Fitting an antibody to a bacterial ribosomal protein domain

How does an antibody grip a surface where an exposed strand and a hydrophobic patch lie among charged side chains? The strand needs hydrogen-bond partners, the patch needs cover, and any charge pulled out of water needs compensation. That is the problem posed by our target, a bacterial ribosomal protein eL8/eL30/eS12/Gadd45 domain-containing protein. None of these binders has been made or tested, so all structures and outcomes are computed.

The target sequence: MNEAKIRTLLGLARRARKLAVGASAVEAHLRKQAIYLILLAEDAGANKERKLQNQLTSLQLKCPVIRYANKHDLGEILNHPDVAIIGVLDRHFADGIIMHAHFDGK

The starting antibody Fv: VH: EVKLVESGGGLVKPGGSLKLSCAASGFTFSNYWMSWVRQSPEKRLEWVAEVNRDGSAKYYPDTVTGRFTISRDNAKNILYLEMSSLRSEDTAMYYCTRPLSANITHDPFKYWGQGTLVTVSA VL: DILLTQSPASLSASVGETVTITCRASENINILFAWYQQKQGKSPQLLVYNIDKLAEGVPSRFSGSGSDTQFSLKINTLQPEDFGTYYCQHLGNVGTTFGGGTKLEIK

Numbering runs sequentially along each chain and follows no antibody scheme. Binder residues carry the prefix VH or VL, and all others belong to the target. At the start, CDR-H3 pairs its backbone with the target strand at V65 and R67, while CDR-L1 meets the helix bearing D95, I98 and M99. Each variant is made from, and compared with, the best design so far, which we call the working design.

Is the VL I31K variant worse at binding the target than the starting design?

Result: Yes, it is predicted to be far worse. VL I31, in CDR-L1, rests against target D95, I98 and M99, and with lysine there the antibody cannot be placed reliably. A salt bridge to D95 might seem within reach, but the other neighbours are hydrophobic, and burying a charge against them probably costs too much.

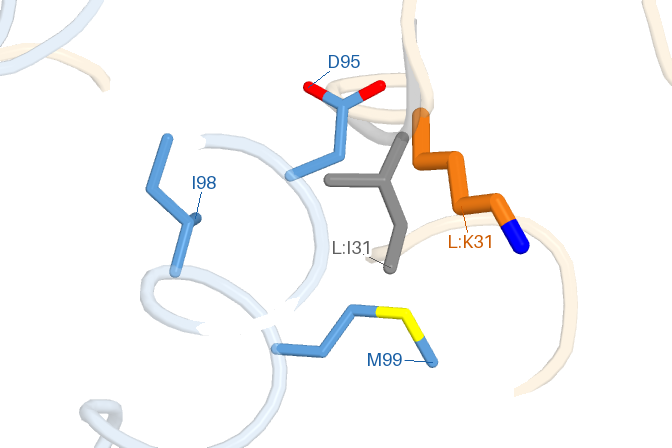
VL I31K beside target D95, I98 and M99, with the old side chain gray, the new one orange and target residues blue. In every panel, a dashed line is a polar contact in that particular model; the text follows the consensus of the predictions, so the two can differ.

Is the VL L32Y variant a stronger binder?

Result: No, it is modelled as a much weaker one. This CDR-L1 leucine only grazes target P64 and I98, and the tyrosine variant has no dependable binding arrangement. Light contact need not mean spare room, and a bulky ring with a polar tip may fit poorly here.

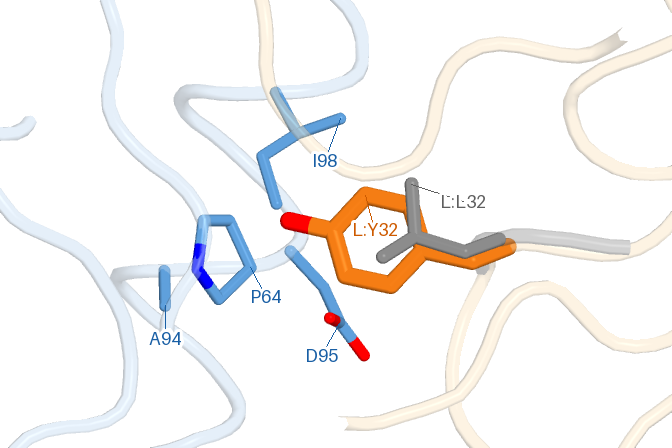
VL L32Y laid onto the earlier design's pose, with target P64, A94, D95 and I98.

May I ask whether VL L32N is bad news for binding?

Result: Yes, the prediction is very bad news. Asparagine is close to leucine in size, but it offers a polar amide where leucine brushes P64 and I98, and the complex again becomes uncertain. Together, the two substitutions suggest that this position needs both moderate size and hydrophobic character.

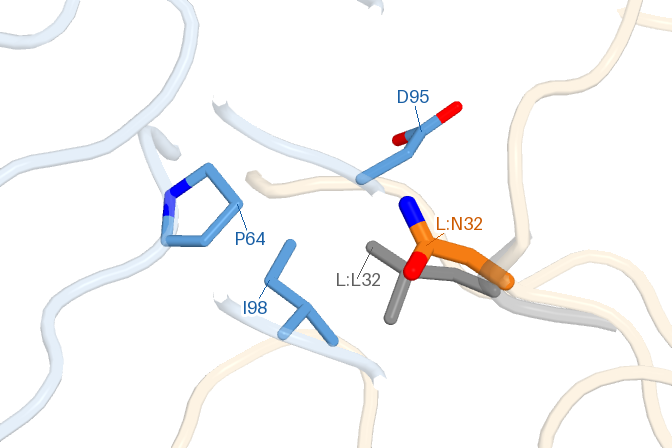
VL L32N laid onto the earlier design's pose, with target P64, D95 and I98.

Is binding lower or higher after VH H106L?

Result: Predicted binding is higher, and this becomes the working design. The CDR-H3 histidine hydrogen-bonds to the backbone of target K62 and lies against K62, C63 and P64, whereas leucine keeps only the P64 contact. Elsewhere, VH I104 trades I98 for A101, VL N93 gains a hold on L61, and VH E50 and VH Y59 lose K62. A nonpolar side chain probably suits the proline ring well enough to outweigh the lost polar bonds, although the surrounding shifts may contribute.

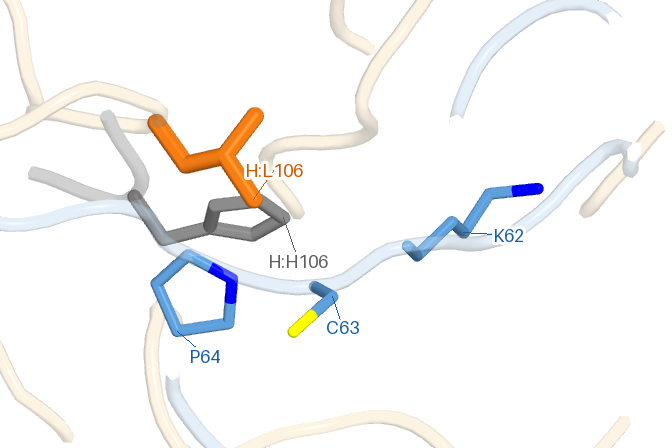
VH H106L with target K62, C63 and P64.

Does VH N103G reduce the antibody's affinity for the target?

Result: Yes, it sharply reduces the computed affinity. VH N103, in CDR-H3, pairs backbone to backbone with target R67, leans against that residue and hydrogen-bonds to the backbone of A101. The glycine variant yields no trustworthy placement. Glycine removes the side chain and frees the backbone, which may leave the loop too loose to pair with the strand.

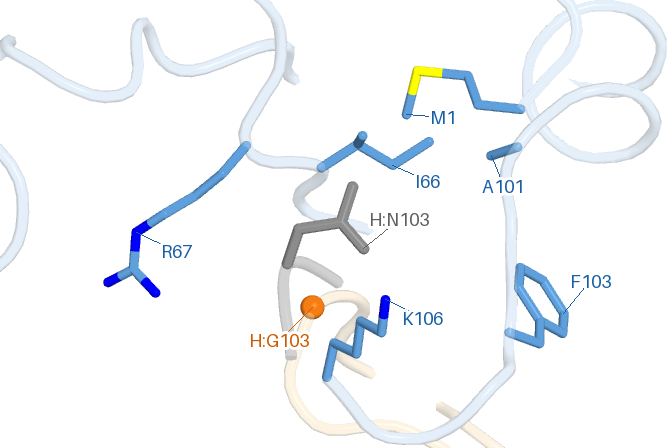
VH N103G with target residues including I66, R67, A101 and F103.

Is the VH L106R variant worse at binding than the working design?

Result: Yes, it is predicted to be worse. Arginine still touches target P64, and new bonds appear elsewhere, including a salt bridge from VH R98 to D104, while VH A102 loses its backbone hydrogen bond to R67. The contacts are mixed, but leucine outdoes both histidine and arginine, which suggests a preference for a nonpolar group beside the proline.

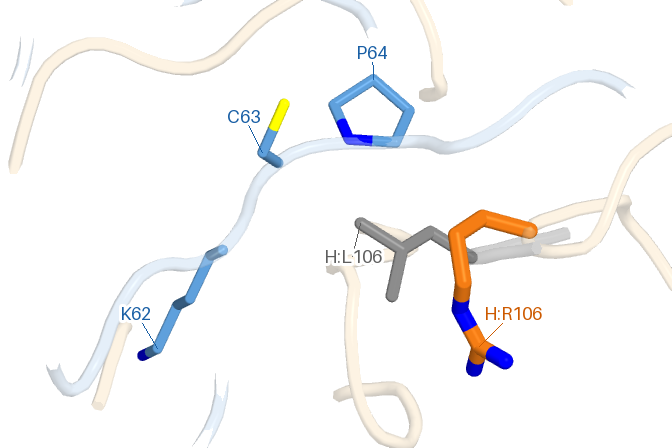
VH L106R with target K62, C63 and P64.

Is the VH N31S variant a stronger binder?

Result: No, it is expected to bind about as well, and the mutation is not kept. This CDR-H1 asparagine only skims target R67, and serine makes no lasting contact. Elsewhere, the salt bridge from VH E50 to K62 returns while VL N93 lets go of L61, among other exchanges. The position seems too peripheral for this swap of small polar residues to matter.

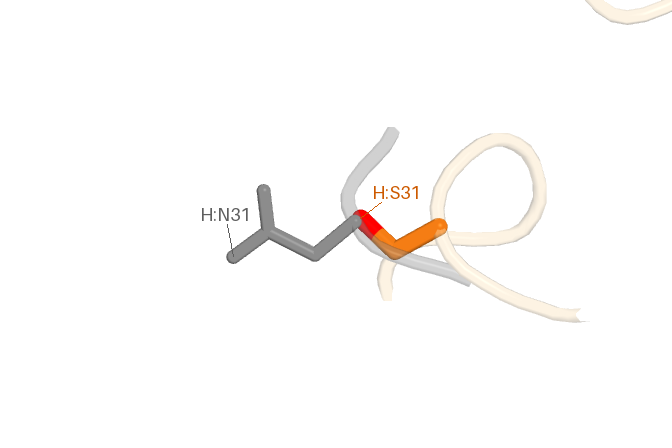
VH N31S, with no target residue close enough to be drawn.

Would you say that VH S101I is bad news for binding?

Result: Yes, predicted binding is far poorer. The CDR-H3 serine sits at the fringe of target H102 and F103, and with isoleucine no reliable complex emerges. Those rings might look like good partners for a hydrophobic group, but a larger, branched side chain may crowd the loop or alter its shape.

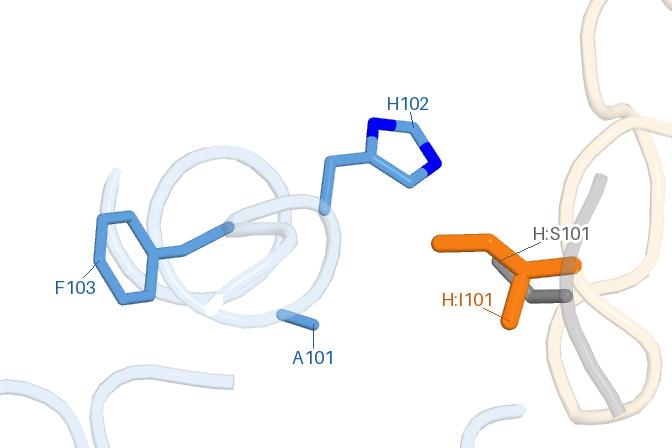
VH S101I with target A101, H102 and F103.

Is binding lower or higher after VH R53N?

Result: Lower, according to the prediction. This CDR-H2 arginine forms a salt bridge with target E49 and lies against R67 despite their like charges. Asparagine hardly reaches either, and VL N93 also loses its packing against L61. Because an attraction and a repulsion disappear together, the contacts do not settle why the variant suffers.

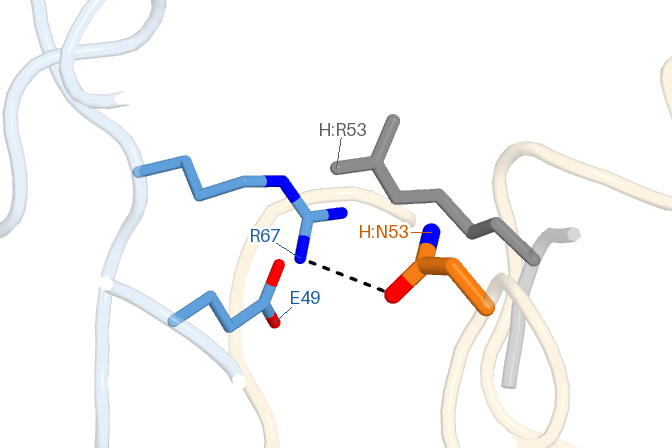
VH R53N with target E49 and R67.

Does VL N93R reduce affinity for the target?

Result: No, it raises the predicted affinity, and it joins VH H106L in the working design. The CDR-L3 asparagine touches target L56, L61, K62 and C63 and hydrogen-bonds to the L61 backbone. Arginine replaces all this with a main-chain hydrogen bond to the backbone of K62. Meanwhile, the VL I29 backbone gains a bond to R91, and VH T105 loses its packing against V65. The loop may sit more favorably, but these contacts do not explain what the arginine side chain adds.

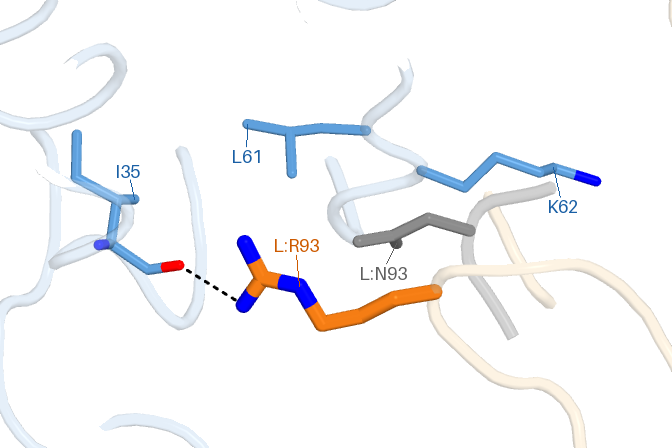
VL N93R with target I35, L61 and K62, the old binder laid onto the new pose.

Is the VL V94Y variant worse at binding than the working design?

Result: No, it is predicted to be better, and we carry it forward. Valine at this CDR-L3 position has no persistent partner on the target. Tyrosine hydrogen-bonds to Q33 and settles against L61, and the VL I31 backbone gains a bond to D95. The likely benefit is reach, with a ring to cover the leucine and a hydroxyl suited to the glutamine.

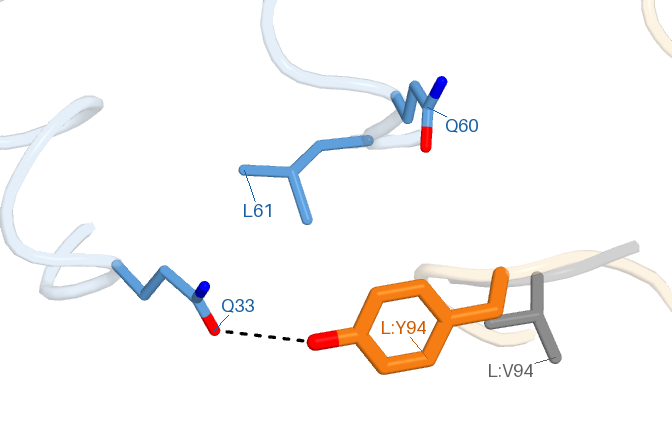
VL V94Y with target Q33, Q60 and L61.

Is the VH R53G variant a stronger binder?

Result: No, its modelled binding is about the same, so arginine stays. Glycine gives up the salt bridge to target E49 but escapes the like charge of R67. Nearby, VH Y59 moves its hydrogen bond from T57 to the L61 backbone, and VH N103 shifts its packing from R67 to F103. The salt bridge thus appears dispensable. Why glycine is tolerated when asparagine is not remains unclear, especially as they are tried in different working designs.

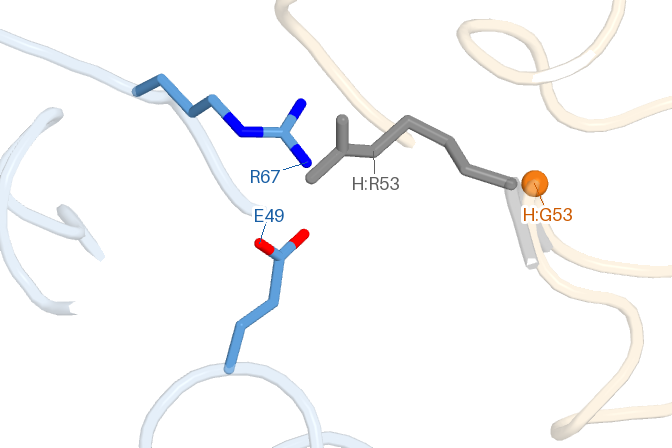
VH R53G with target E49 and R67.

May I ask whether VH N103D is bad news for binding?

Result: Yes, it is bad news for predicted binding. Aspartate preserves the backbone pairing with target R67 and replaces asparagine's additional hydrogen bond and packing there with a salt bridge. Next door, VH A102 loses its backbone bond to R67. The charge pair may not repay that loss and the cost of taking a carboxylate out of water.

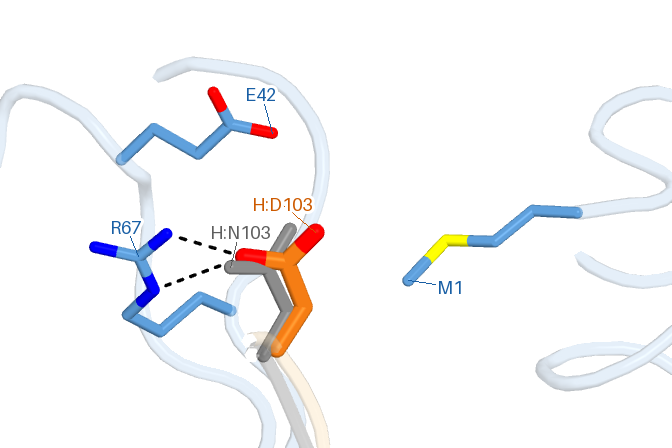
VH N103D with target M1, E42 and R67.

Is binding lower or higher after VL R93H?

Result: Computed binding is much lower. In the working design, VL R93 now hydrogen-bonds to the backbone of target Q33 as well as pairing with the K62 backbone. Histidine holds neither, and the bond from VL Y94 to Q33 disappears too, as does the packing of VH N103 against R67. Arginine's length may help anchor CDR-L3 in a way that a short ring cannot.

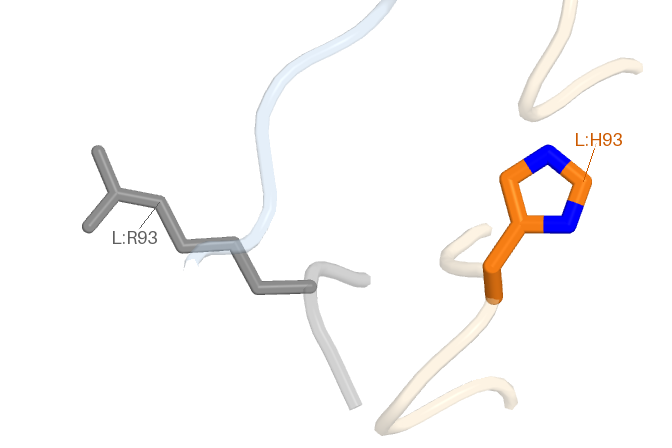
VL R93H, the old binder laid onto the new pose, with no target residue close enough to be drawn.

Does VH T105Y reduce affinity for the target?

Result: No, it leaves predicted affinity essentially as is, and threonine stays. Both residues pair backbone to backbone with target V65 and rest against it. Tyrosine gives up threonine's further hydrogen bonds to the C63 and V65 backbone, but it touches and hydrogen-bonds to E49 and R67. This looks like an even trade that leaves the CDR-H3 strand pairing intact.

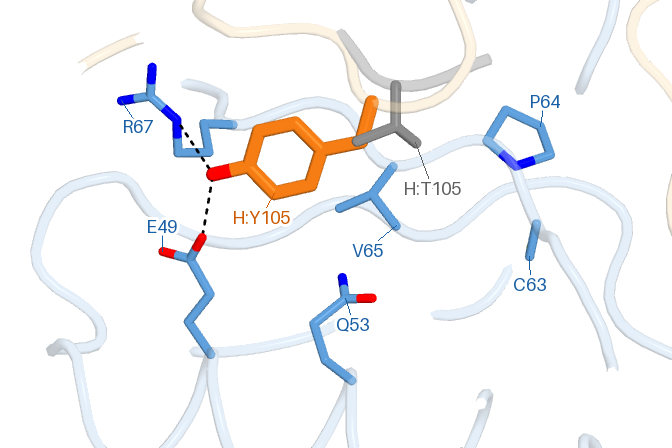
VH T105Y with target E49, Q53, C63, P64, V65 and R67.

Is the VH N103E variant worse at binding than the working design?

Result: Yes, it is expected to be worse. Glutamate retains only the backbone pairing with target R67 and forms no salt bridge, and VH A102 again loses its bond to that arginine. With glycine and both acids falling short, asparagine's compact, neutral amide appears to support the local hydrogen bonding best.

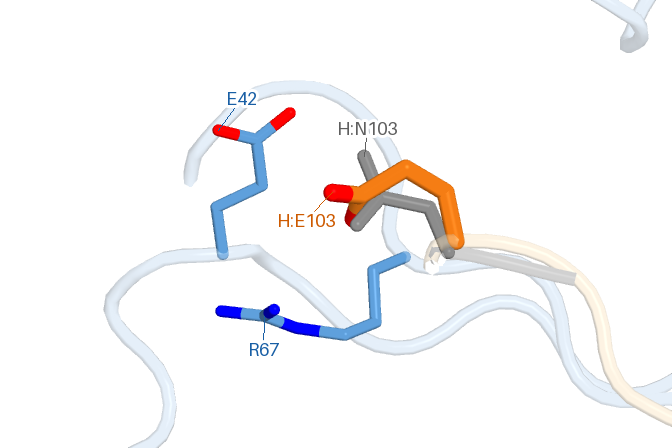
VH N103E with target E42 and R67.

Is the VL G95D variant a stronger binder?

Result: No, it is predicted to be far weaker. The CDR-L3 glycine scarcely meets target K62, whereas aspartate lies against it and forms a salt bridge. VL K53 also gains contact with M99. However, VH Y59 loses both its hydrogen bond to T57 and its contact with K62, and VH A102 loses its bond to R67. The added side chain may displace better interactions or force the loop out of a shape that needs glycine.

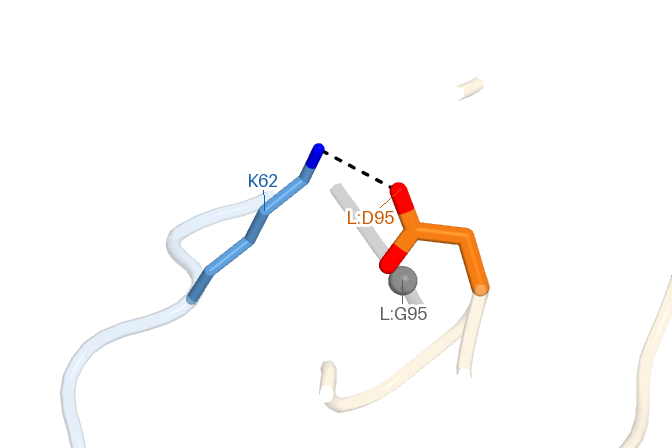
VL G95D with target K62.

Would you say that VL Y49K is bad news for binding?

Result: Yes, modelled binding falls a long way. This framework tyrosine rests against target H102, and so does lysine. Yet VH L100 loses H102, VH Y59 loses its bond to T57 and VH A102 loses its bond to R67, while VL K53 gains M99. An aromatic ring probably supports the histidine and the adjoining CDR-H3 better than a flexible, charged chain does.

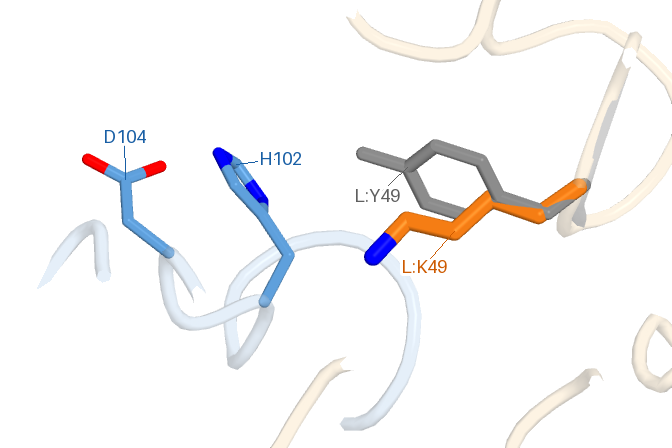
VL Y49K with target H102 and D104.

The best design overall carries VH H106L, VL N93R and VL V94Y. It is predicted to bind far better than the starting antibody, and its interface is modelled with confidence.

Its sequence: VH: EVKLVESGGGLVKPGGSLKLSCAASGFTFSNYWMSWVRQSPEKRLEWVAEVNRDGSAKYYPDTVTGRFTISRDNAKNILYLEMSSLRSEDTAMYYCTRPLSANITLDPFKYWGQGTLVTVSA VL: DILLTQSPASLSASVGETVTITCRASENINILFAWYQQKQGKSPQLLVYNIDKLAEGVPSRFSGSGSDTQFSLKINTLQPEDFGTYYCQHLGRYGTTFGGGTKLEIK

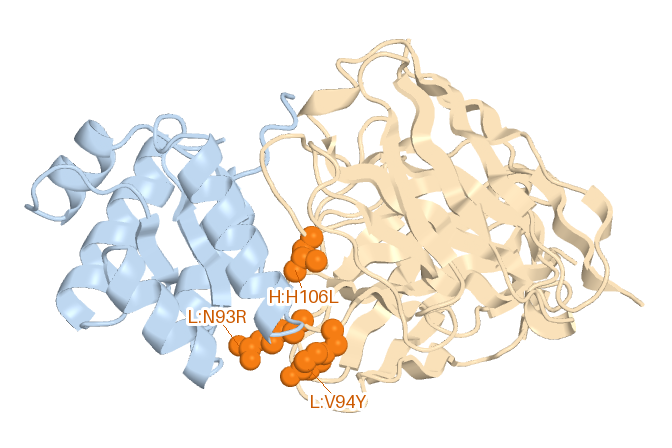
The whole final complex, with the target pale blue, the binder pale orange and the side chains that differ from the start as orange spheres.

So what does this target want from a binder? The predictions favor a CDR-H3 that pairs its backbone with the strand at V65 and R67. Along that loop they favor a small residue at VH 101, asparagine at VH 103 and nonpolar leucine at VH 106 against P64, while VH 105 accepts threonine or tyrosine. Around it they favor aliphatic side chains at VL 31 and VL 32 over the I98 patch, and an aromatic ring at VL 49 beside H102. In CDR-L3 they favor arginine at VL 93 and tyrosine at VL 94, which together engage Q33, L61 and K62, followed by glycine at VL 95. VH 31 tolerates serine, and VH 53 tolerates glycine, though asparagine does worse there.

The predictions argue against charged or polar groups on the hydrophobic patch, extra bulk at VH 101 or VL 95, and glycine at VH 103. They also warn against adding an acid simply because K62 or R67 is near, since a new salt bridge to either comes with lost contacts nearby and weaker predicted binding.